Student: How does a binder grip a site where oily side chains are mixed with charged ones? The target is a GrpB family protein from Salinicoccus: MNTTTIYEKASECYIQASLEILNHFKTSVKEIHHVGSTSIPKMDLPGAVDVLLLMKYEENINMLANGIIQEGYDKVSGLPTDYIEEVVLRDTLEDFEVNFILMHHESERKDEILYCRDCLNENDRFIEQFRKIKEAYLDQKLDQKRYELKKAELYSTIMEQQGDMGIV

The starting design is this minibinder: MRRRLSPEERREIEREERRRRILRTVVKVAERRGIDVLPETKEQIEILLASFDADFNSSSDDFNEFLLEALPILQRR

Folding the sequences together gives this model.
């Protein structure tokens, strides 16, 4: 009865985190998406809940993000606040690290993120590659920096080879 | 006497379980914020959930639309 998968728990956390942050940003958000490895049912591995927020107005992104720091959200240390296309806020919810990634809805960066997620959901070859990277991280064979690098390399590979993936 | 479920019947059960989990989470969030979710509000959320695709999950565009449409329903008090 209570054998809930990690994916199911992450999805519940995503719903909770999304509704709470949408209550702050309201009509400023055009789209909201669960991204990253916990958004992929077949992965079912521990990880952060990554929430992509596609914002209506680029010029408001930093103001809106700074406005909710007083509500207990942390701005990610080390990221420049002048990255208009990507501002990251962090929270902890239901024992998950939650990352809110804010960018303008016309950002090309969002296209890469969403396309990679969708390809992972539809392609077992890419799922297996991501799973191996994630398992190495969870087994402490990769530190956080190397894990993020390997993940970014996989996403770049997906974007560069998308024509080849249509042939199976 | 129980027959084996068809693949489509299993998928429908999984979809129903997913909808119930989503509904439970939405109600939990509303209650944490001090909103008393009335039975008719809960029914409206259930109807909204049922209007989306059979493979509705947190990584789909339909889920994005659900969250954006559910918020004003929860705020009608």
């Amino acid at each position: 009865m209570n054998t809930t998968t990690i994916y199911e728990k992450a999805s519940e956390c995503y719903i909770q985190a999304s509704l709470e942050i949408l209550n702050h940003f309201k009509t400023s958000v055009k789209e909201i998406h669960h991204v990253g490895s916990t958004s992929i049912p077949k992965m079912d591995l521990p990880g952060a809940v990554d929430v992509l927020l596609l914002m209506k107005y680029e010029e408001n992104i930093n103001m809106l993000a700074n406005g909710i720091i007083q509500e207990g959200y942390d701005k990610v240390s080390g990221l420049p606040t002048d990255y208009i296309e990507e501002v990251v806020l962090r929270d902890t919810l239901e024992d998950f690290e939650v990352n809110f990634i804010l960018m303008h809805h016309e950002s090309e960066r969002k296209d890469e993120i969403l396309y990679c997620r969708d390809c992972l959901n539809e392609n077992d070859r890419f799922i297996e590659q991501f799973r191996k990277i994630k398992e190495a991280y969870l087994d402490q064979k990769l530190d956080q920096k190397r894990y993020e690098l390997k993940k970014a390399e996989l996403y770049s590979t997906i974007m560069e080879q998308q024509g080849d993936m249509g042939i199976v | 006497m129980r027959r084996r479920l068809s693949p489509e019947e299993r998928r429908e059960i999984e979809r129903e379980e997913r909808r119930r989990r989503i509904l439970r989470t939405v109600v939990k969030v509303a209650e944490r914020r001090g909103i008393d979710v009335l039975p008719e509000t809960k029914e409206q959320i259930e109807i909204l959930l049922a209007s989306f695709d059979a493979d509705f999950n947190s990584s789909s565009d339909d889920f994005n639309e659900f969250l954006l449409e559910a918020l004003p329903i929860l705020q009608r008090r």

Tutor: It has to cover the target's Y14, I15, L19 and L22 while accommodating charged neighbours such as E8, E12, K26 and E31. All structures and changes in binding discussed here are computed, not measured.

Student: Each variant is compared with the reference, the best design so far. Binder V26, in helix 1, only grazes target I15. Is predicted binding better after V26→I, or not?

Tutor: Not better; about unchanged, so the reference stays. Isoleucine also just grazes I15, and its extra carbon apparently finds little to cover.

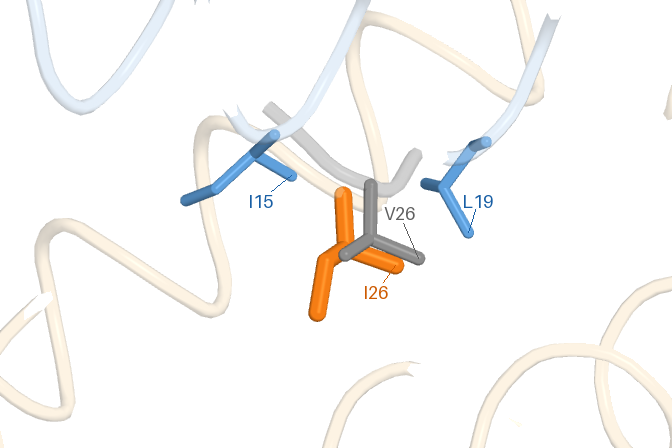
V26→I near target I15 and L19, with the old side chain gray, the new one orange and target residues blue. The close-ups each come from a single predicted structure, whose polar contacts are dashed; the text goes by what most predictions agree on, which may be fewer bonds.

Student: In the binder, T25 rests on target E12 and I15, loop residue S59 touches target S39 and hydrogen-bonds to R117 and N121, and D36 has no lasting contact. Should T25→A/D36→E/S59→L bind worse than the reference?

Tutor: No, it should bind better, and it becomes the reference. The binder shifts, placing A25 against target I15 and Q16, while L59 loses the serine's contacts and E36 stays free. A smaller residue at 25 may let helix 1 settle closer, though no substitution is isolated here.

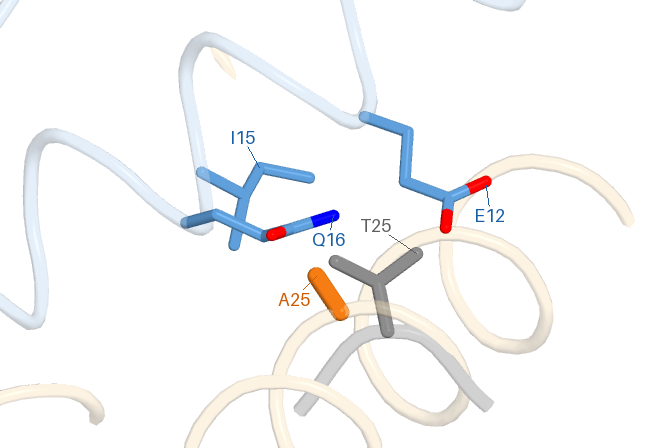
T25→A with target E12, I15 and Q16.

Student: Binder loop residue D61 now lies near target E31. Describe how D61→P binds compared with the reference.

Tutor: It is predicted to bind far more tightly, and is carried forward. Proline brushes target E31 and H33, and binder S58 gains contact with target Y14 and I15. Removing repulsion between two carboxylates probably helps, and proline may also stiffen the loop.

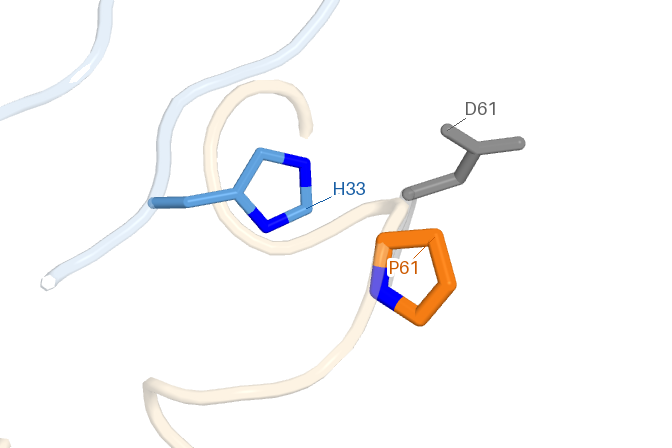
D61→P near target H33, with the old binder laid onto the new pose.

Student: In binder helix 3, N64 hydrogen-bonds to the target backbone at V29 and K30, L71 lies against target L19, L22 and N23, and F66 has no steady partner. Can N64→F/F66→K/L71→N be regarded as beneficial?

Tutor: No, it is predicted to be severely detrimental, with no reliable placement on the target. There are no new contacts to interpret, but a lysine replacing F66 might disturb the binder's own core.

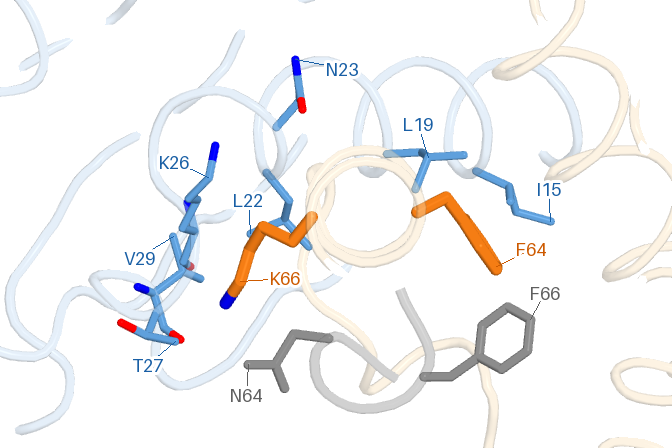
N64→F and F66→K laid onto the earlier pose, with target I15, L19, L22, N23, K26, T27 and V29.

Student: Binder A25 touches target I15, R33 pairs with target E20, and L68 and L71 both cover target L22. Would A25→L/R33→N/L68→V/L71→S be a step backward?

Tutor: Yes, modelled binding worsens greatly, and no trustworthy arrangement emerges. Leucine may crowd position 25, while the other substitutions give up a charge and shrink the cover over L22. Their shares cannot be separated.

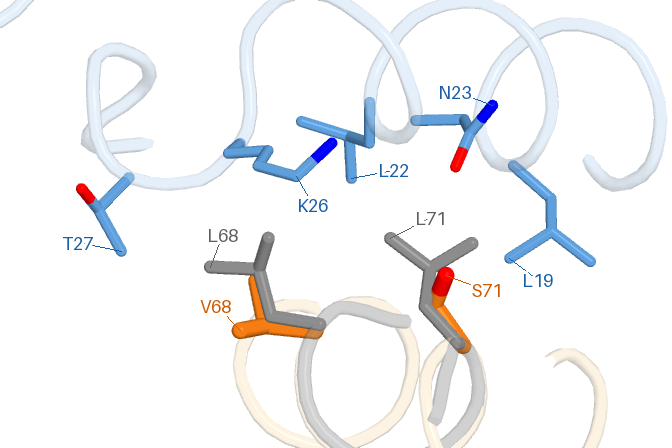
L68→V and L71→S laid onto the earlier pose, with target L19, L22, N23, K26 and T27.

Student: Binder R21, in helix 1, stretches across target S11, E12 and I15. Is the effect of R21→Y on predicted affinity positive, negative, or null?

Tutor: Strongly negative. Tyrosine hardly reaches E12, and binder N64 and L68 each lose a contact too. A flexible, positive side chain probably suits this acidic end of the target helix better than a rigid, neutral ring.

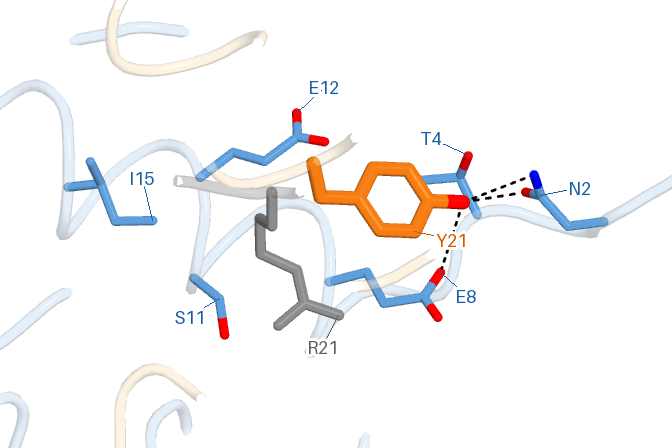
R21→Y with target N2, T4, E8, S11, E12 and I15.

Student: Binder E16 makes no lasting contact, A25 meets target I15, and P61 skims target E31 and H33. Is binding better after E16→R/A25→T/P61→D, or not?

Tutor: Not. It is predicted to be much worse, and the binder's position becomes uncertain. Restoring aspartate at 61 plausibly revives the repulsion with E31, and threonine may contribute by crowding position 25.

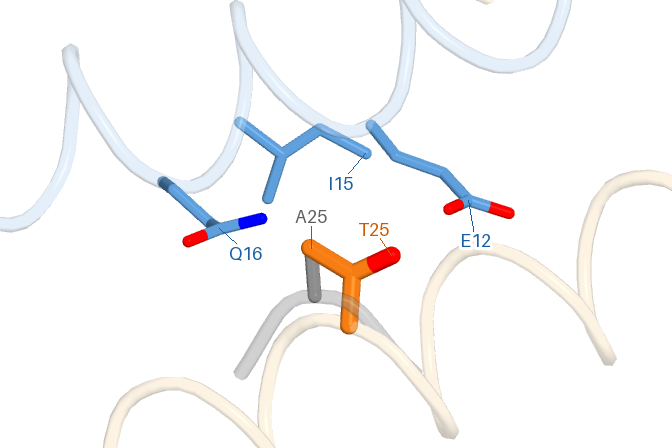
A25→T with target E12, I15 and Q16.

Student: Binder V29 sits against target Q16, L19 and E20, while Q44 in helix 2 and P72 in helix 3 have no steady partners. Should V29→A/Q44→E/P72→D bind worse than the reference?

Tutor: No, it should bind better, giving a new reference. A29 still touches Q16 and L19, and E44 stays free. Binder D72 forms a salt bridge with target K26, as does binder R21 with target E8. Those charge pairs, a closer fit or a more regular helix without proline could each contribute.

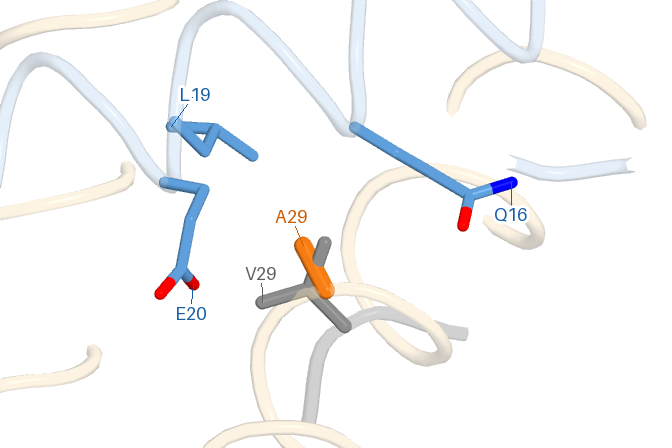
V29→A with target Q16, L19 and E20.

Student: Binder E17 is free of the target, R32 leans on target L93, and L71 on target L22 and K26. Describe how E17→R/R32→K/L71→F binds compared with the reference.

Tutor: It is expected to bind more weakly. F71 spreads onto target L19 and N23, but K32 only brushes L93, and R17 only skims the target's N-terminal region. Binder N64 and Q75 lose hydrogen bonds to target I32 and N23, so the ring may be displacing helix 3.

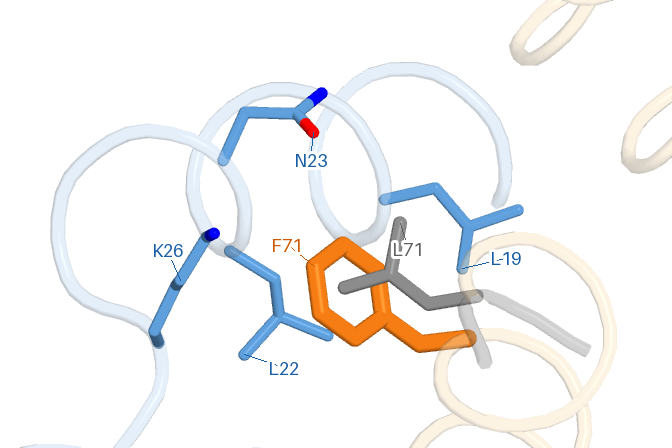
L71→F with target L19, L22, N23 and K26.

Student: Binder R21 pairs with target E8, F63 covers target Y14 and I15, and L68 covers target L22 and K26. Can R21→H/F63→W/L68→W be regarded as beneficial?

Tutor: No, it is computed to be detrimental. H21 hydrogen-bonds to target E12 and W63 to Y14, while W68 reaches target V29 and I32. However, the E8 salt bridge disappears and binder N64 loses some contact with the target's strand, which may outweigh those gains.

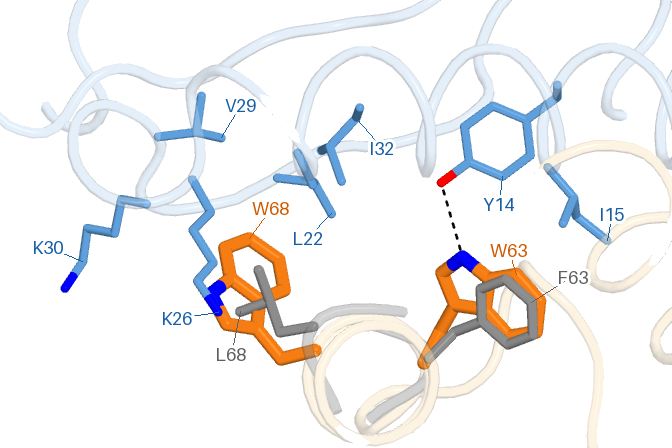
L68→W and F63→W with target Y14, I15, L22, K26, V29, K30 and I32.

Student: Binder A25 touches target E12 and I15, and V26 touches target L19. In the binder's loop, S58 hydrogen-bonds to target S11, and L59 rests on target P41 and R117. Would A25→T/V26→I/S58→A/L59→G be a step backward?

Tutor: Yes, predicted binding worsens sharply. T25 adds target Q16, I26 keeps L19, A58 makes a backbone hydrogen bond to R117, and G59 has only glancing contacts. Binder K28, A29 and R32 each lose a contact, so threonine may be pushing helix 1 away. Glycine could also loosen the loop.

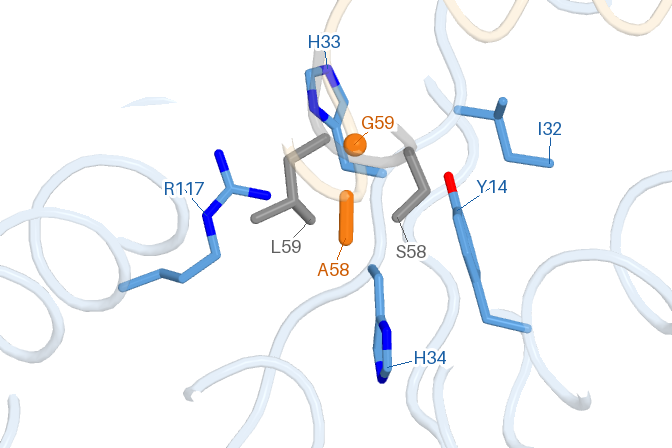
L59→G and S58→A with target Y14, I32, H33, H34 and R117, the old binder laid onto the new pose.

Student: Binder E46 has no steady partner, S58 bonds to target S11, N64 to the backbone of target I32, and L71 touches target L22 and K26. Is the effect of E46→R/S58→P/N64→F/L71→N on affinity positive, negative, or null?

Tutor: Positive in the prediction, so this becomes the reference. F64 lies against target L22, K30, E31 and I32, plausibly filling a hydrophobic nook between helix and strand. N71 keeps L22, P58 grazes S11 and I15, and R46 stays free. N64→F and L71→N fared badly alongside F66→K, which casts suspicion on that lysine, although the surrounding sequence differs too.

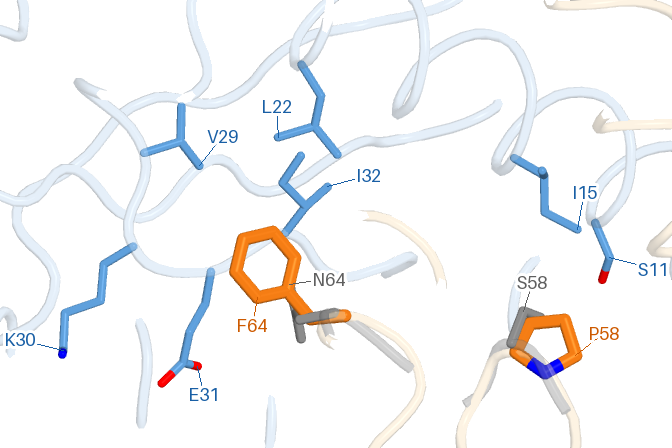
N64→F and S58→P with target S11, I15, L22, V29, K30, E31 and I32.

Student: Binder F64 now occupies that nook, with F63 on target Y14 and I15, and L68 on target L22 and K26. Is binding better after F63→L/F64→A/L68→E, or not?

Tutor: Not. The prediction is far worse. L63 keeps both partners, but A64 no longer reaches L22 or K30, and E68 makes only faint contacts. The salt bridge from binder D72 to K26 also goes. Stripping hydrophobic cover from around L22 is a likely cause.

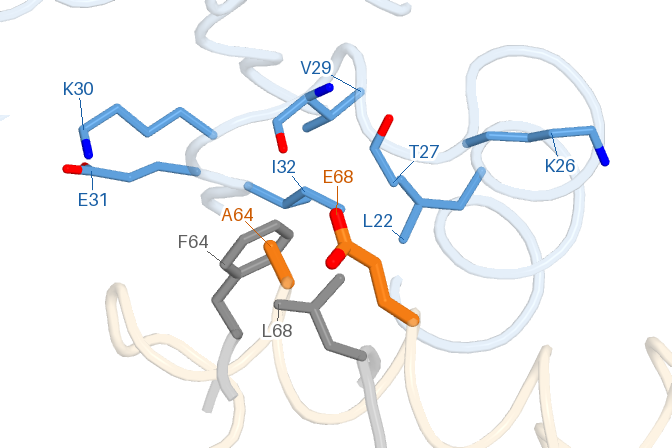
F64→A and L68→E with target L22, K26, T27, V29, K30, E31 and I32.

Student: Binder Q75, late in helix 3, hydrogen-bonds to both the side chain and backbone of target N23. Should Q75→I bind worse than the reference?

Tutor: Yes, it should bind much worse. Isoleucine's side chain cannot hydrogen-bond and makes no lasting contact. Binder N71 also leaves target L22, and binder R33 loses its bond to the backbone of target L19, suggesting that glutamine anchors this whole edge.

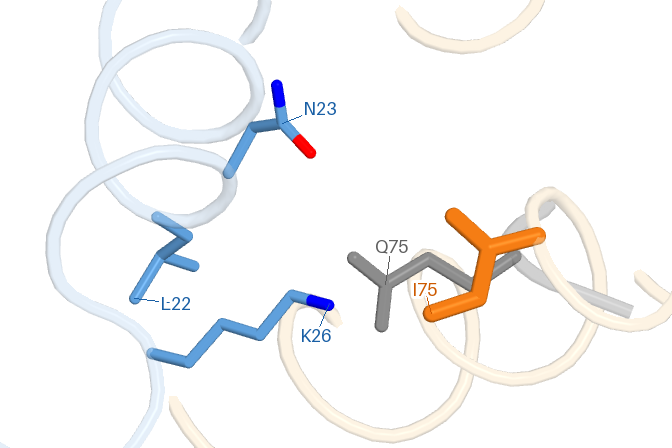
Q75→I with target L22, N23 and K26.

Student: Binder T41 is off the interface, L59 touches target R117, and F64 and N71 both meet target L22. Describe how T41→L/L59→K/F64→L/N71→E binds compared with the reference.

Tutor: It is predicted to bind more weakly. L41 stays free, L64 still reaches L22 and I32, and E71 moves to target N23. K59 only skims R117, and the salt bridge from binder R21 to target E8 is lost. Lysine beside arginine may be unfavourable, and leucine may fill the nook less fully.

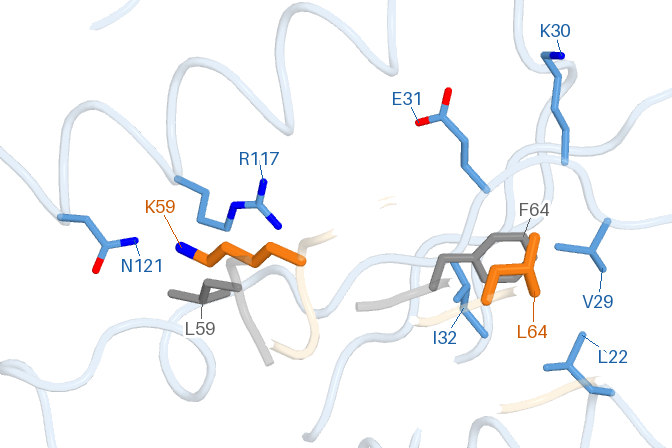
F64→L and L59→K with target L22, V29, K30, E31, I32, R117 and N121.

Student: Binder R21 pairs with target E8, N71 touches target L22, and Q75 bonds to target N23. Can R21→P/N71→W/Q75→L be regarded as beneficial?

Tutor: No, it is predicted to be highly detrimental. W71 lies on target L19 and N23, but P21 touches only E12, and L75 has no steady partner. Losing both polar anchors probably dominates, and proline may distort helix 1.

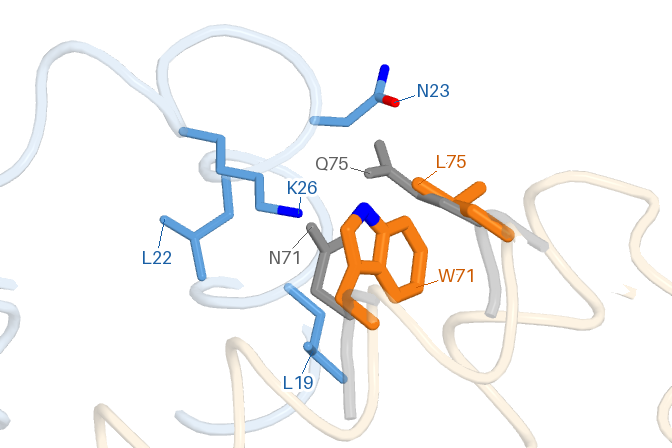
N71→W and Q75→L with target L19, L22, N23 and K26.

Student: Binder A25 nestles against target E12 and I15. Would A25→T alone be a step backward?

Tutor: Yes, predicted binding worsens greatly. Threonine touches I15 and Q16. Binder R21 now pairs with E12 and loses its packing against E8, while binder K28 and R32 leave target Q16 and L93. The branched side chain seems too bulky here, which fits the earlier variants that enlarged this position.

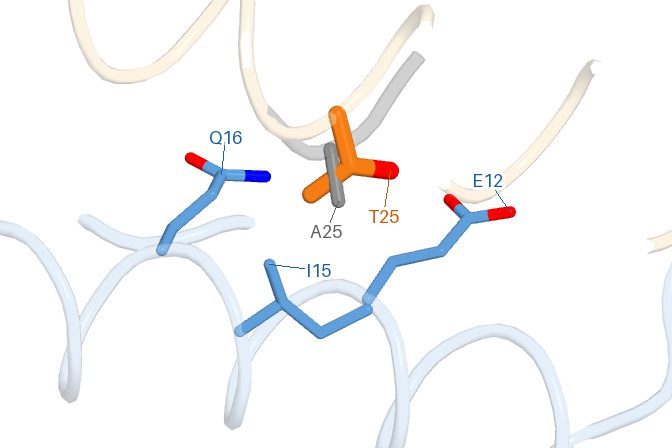
A25→T with target E12, I15 and Q16.

Student: Which design is best overall, and what does this target want?

Tutor: The best is the reference formed by E46→R/S58→P/N64→F/L71→N, which also carries T25→A/D36→E/S59→L, D61→P and V29→A/Q44→E/P72→D. It has a confidently modelled interface and is predicted to bind far better than the start: MRRRLSPEERREIEREERRRRILRAVVKAAERRGIEVLPETKEEIRILLASFDADFNPLSPDFFEFLLEANDILQRR

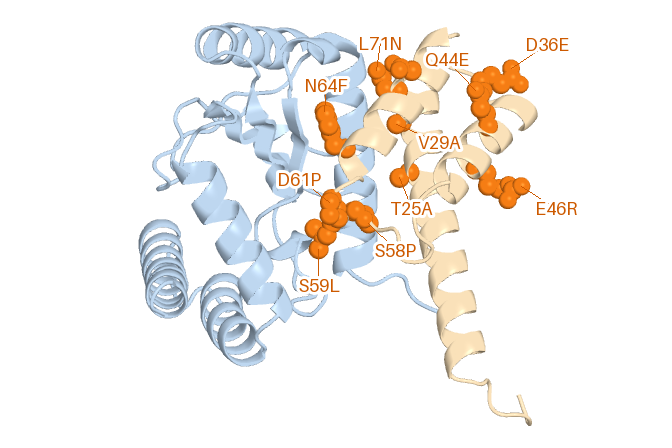
The final complex, with the target pale blue, the binder pale orange and side chains differing from the start as orange spheres.

Tutor: The predictions favor a close-fitting hydrophobic centre with polar anchors at its edges. Single substitutions give the clearest support for arginine at binder position 21 near target E8 and E12, alanine at 25 against I15, proline at 61 near E31, and glutamine at 75 bonding to N23.

Grouped substitutions, with less certainty, favor alanine at binder position 29 against target Q16 and L19, phenylalanine at 63 over Y14 and I15, phenylalanine at 64 and leucine at 68 around L22, and aspartate at 72 facing K26. They argue against extra bulk at 25, an acid at 61, thinner cover over L22, and hydrophobic replacements for the polar anchors.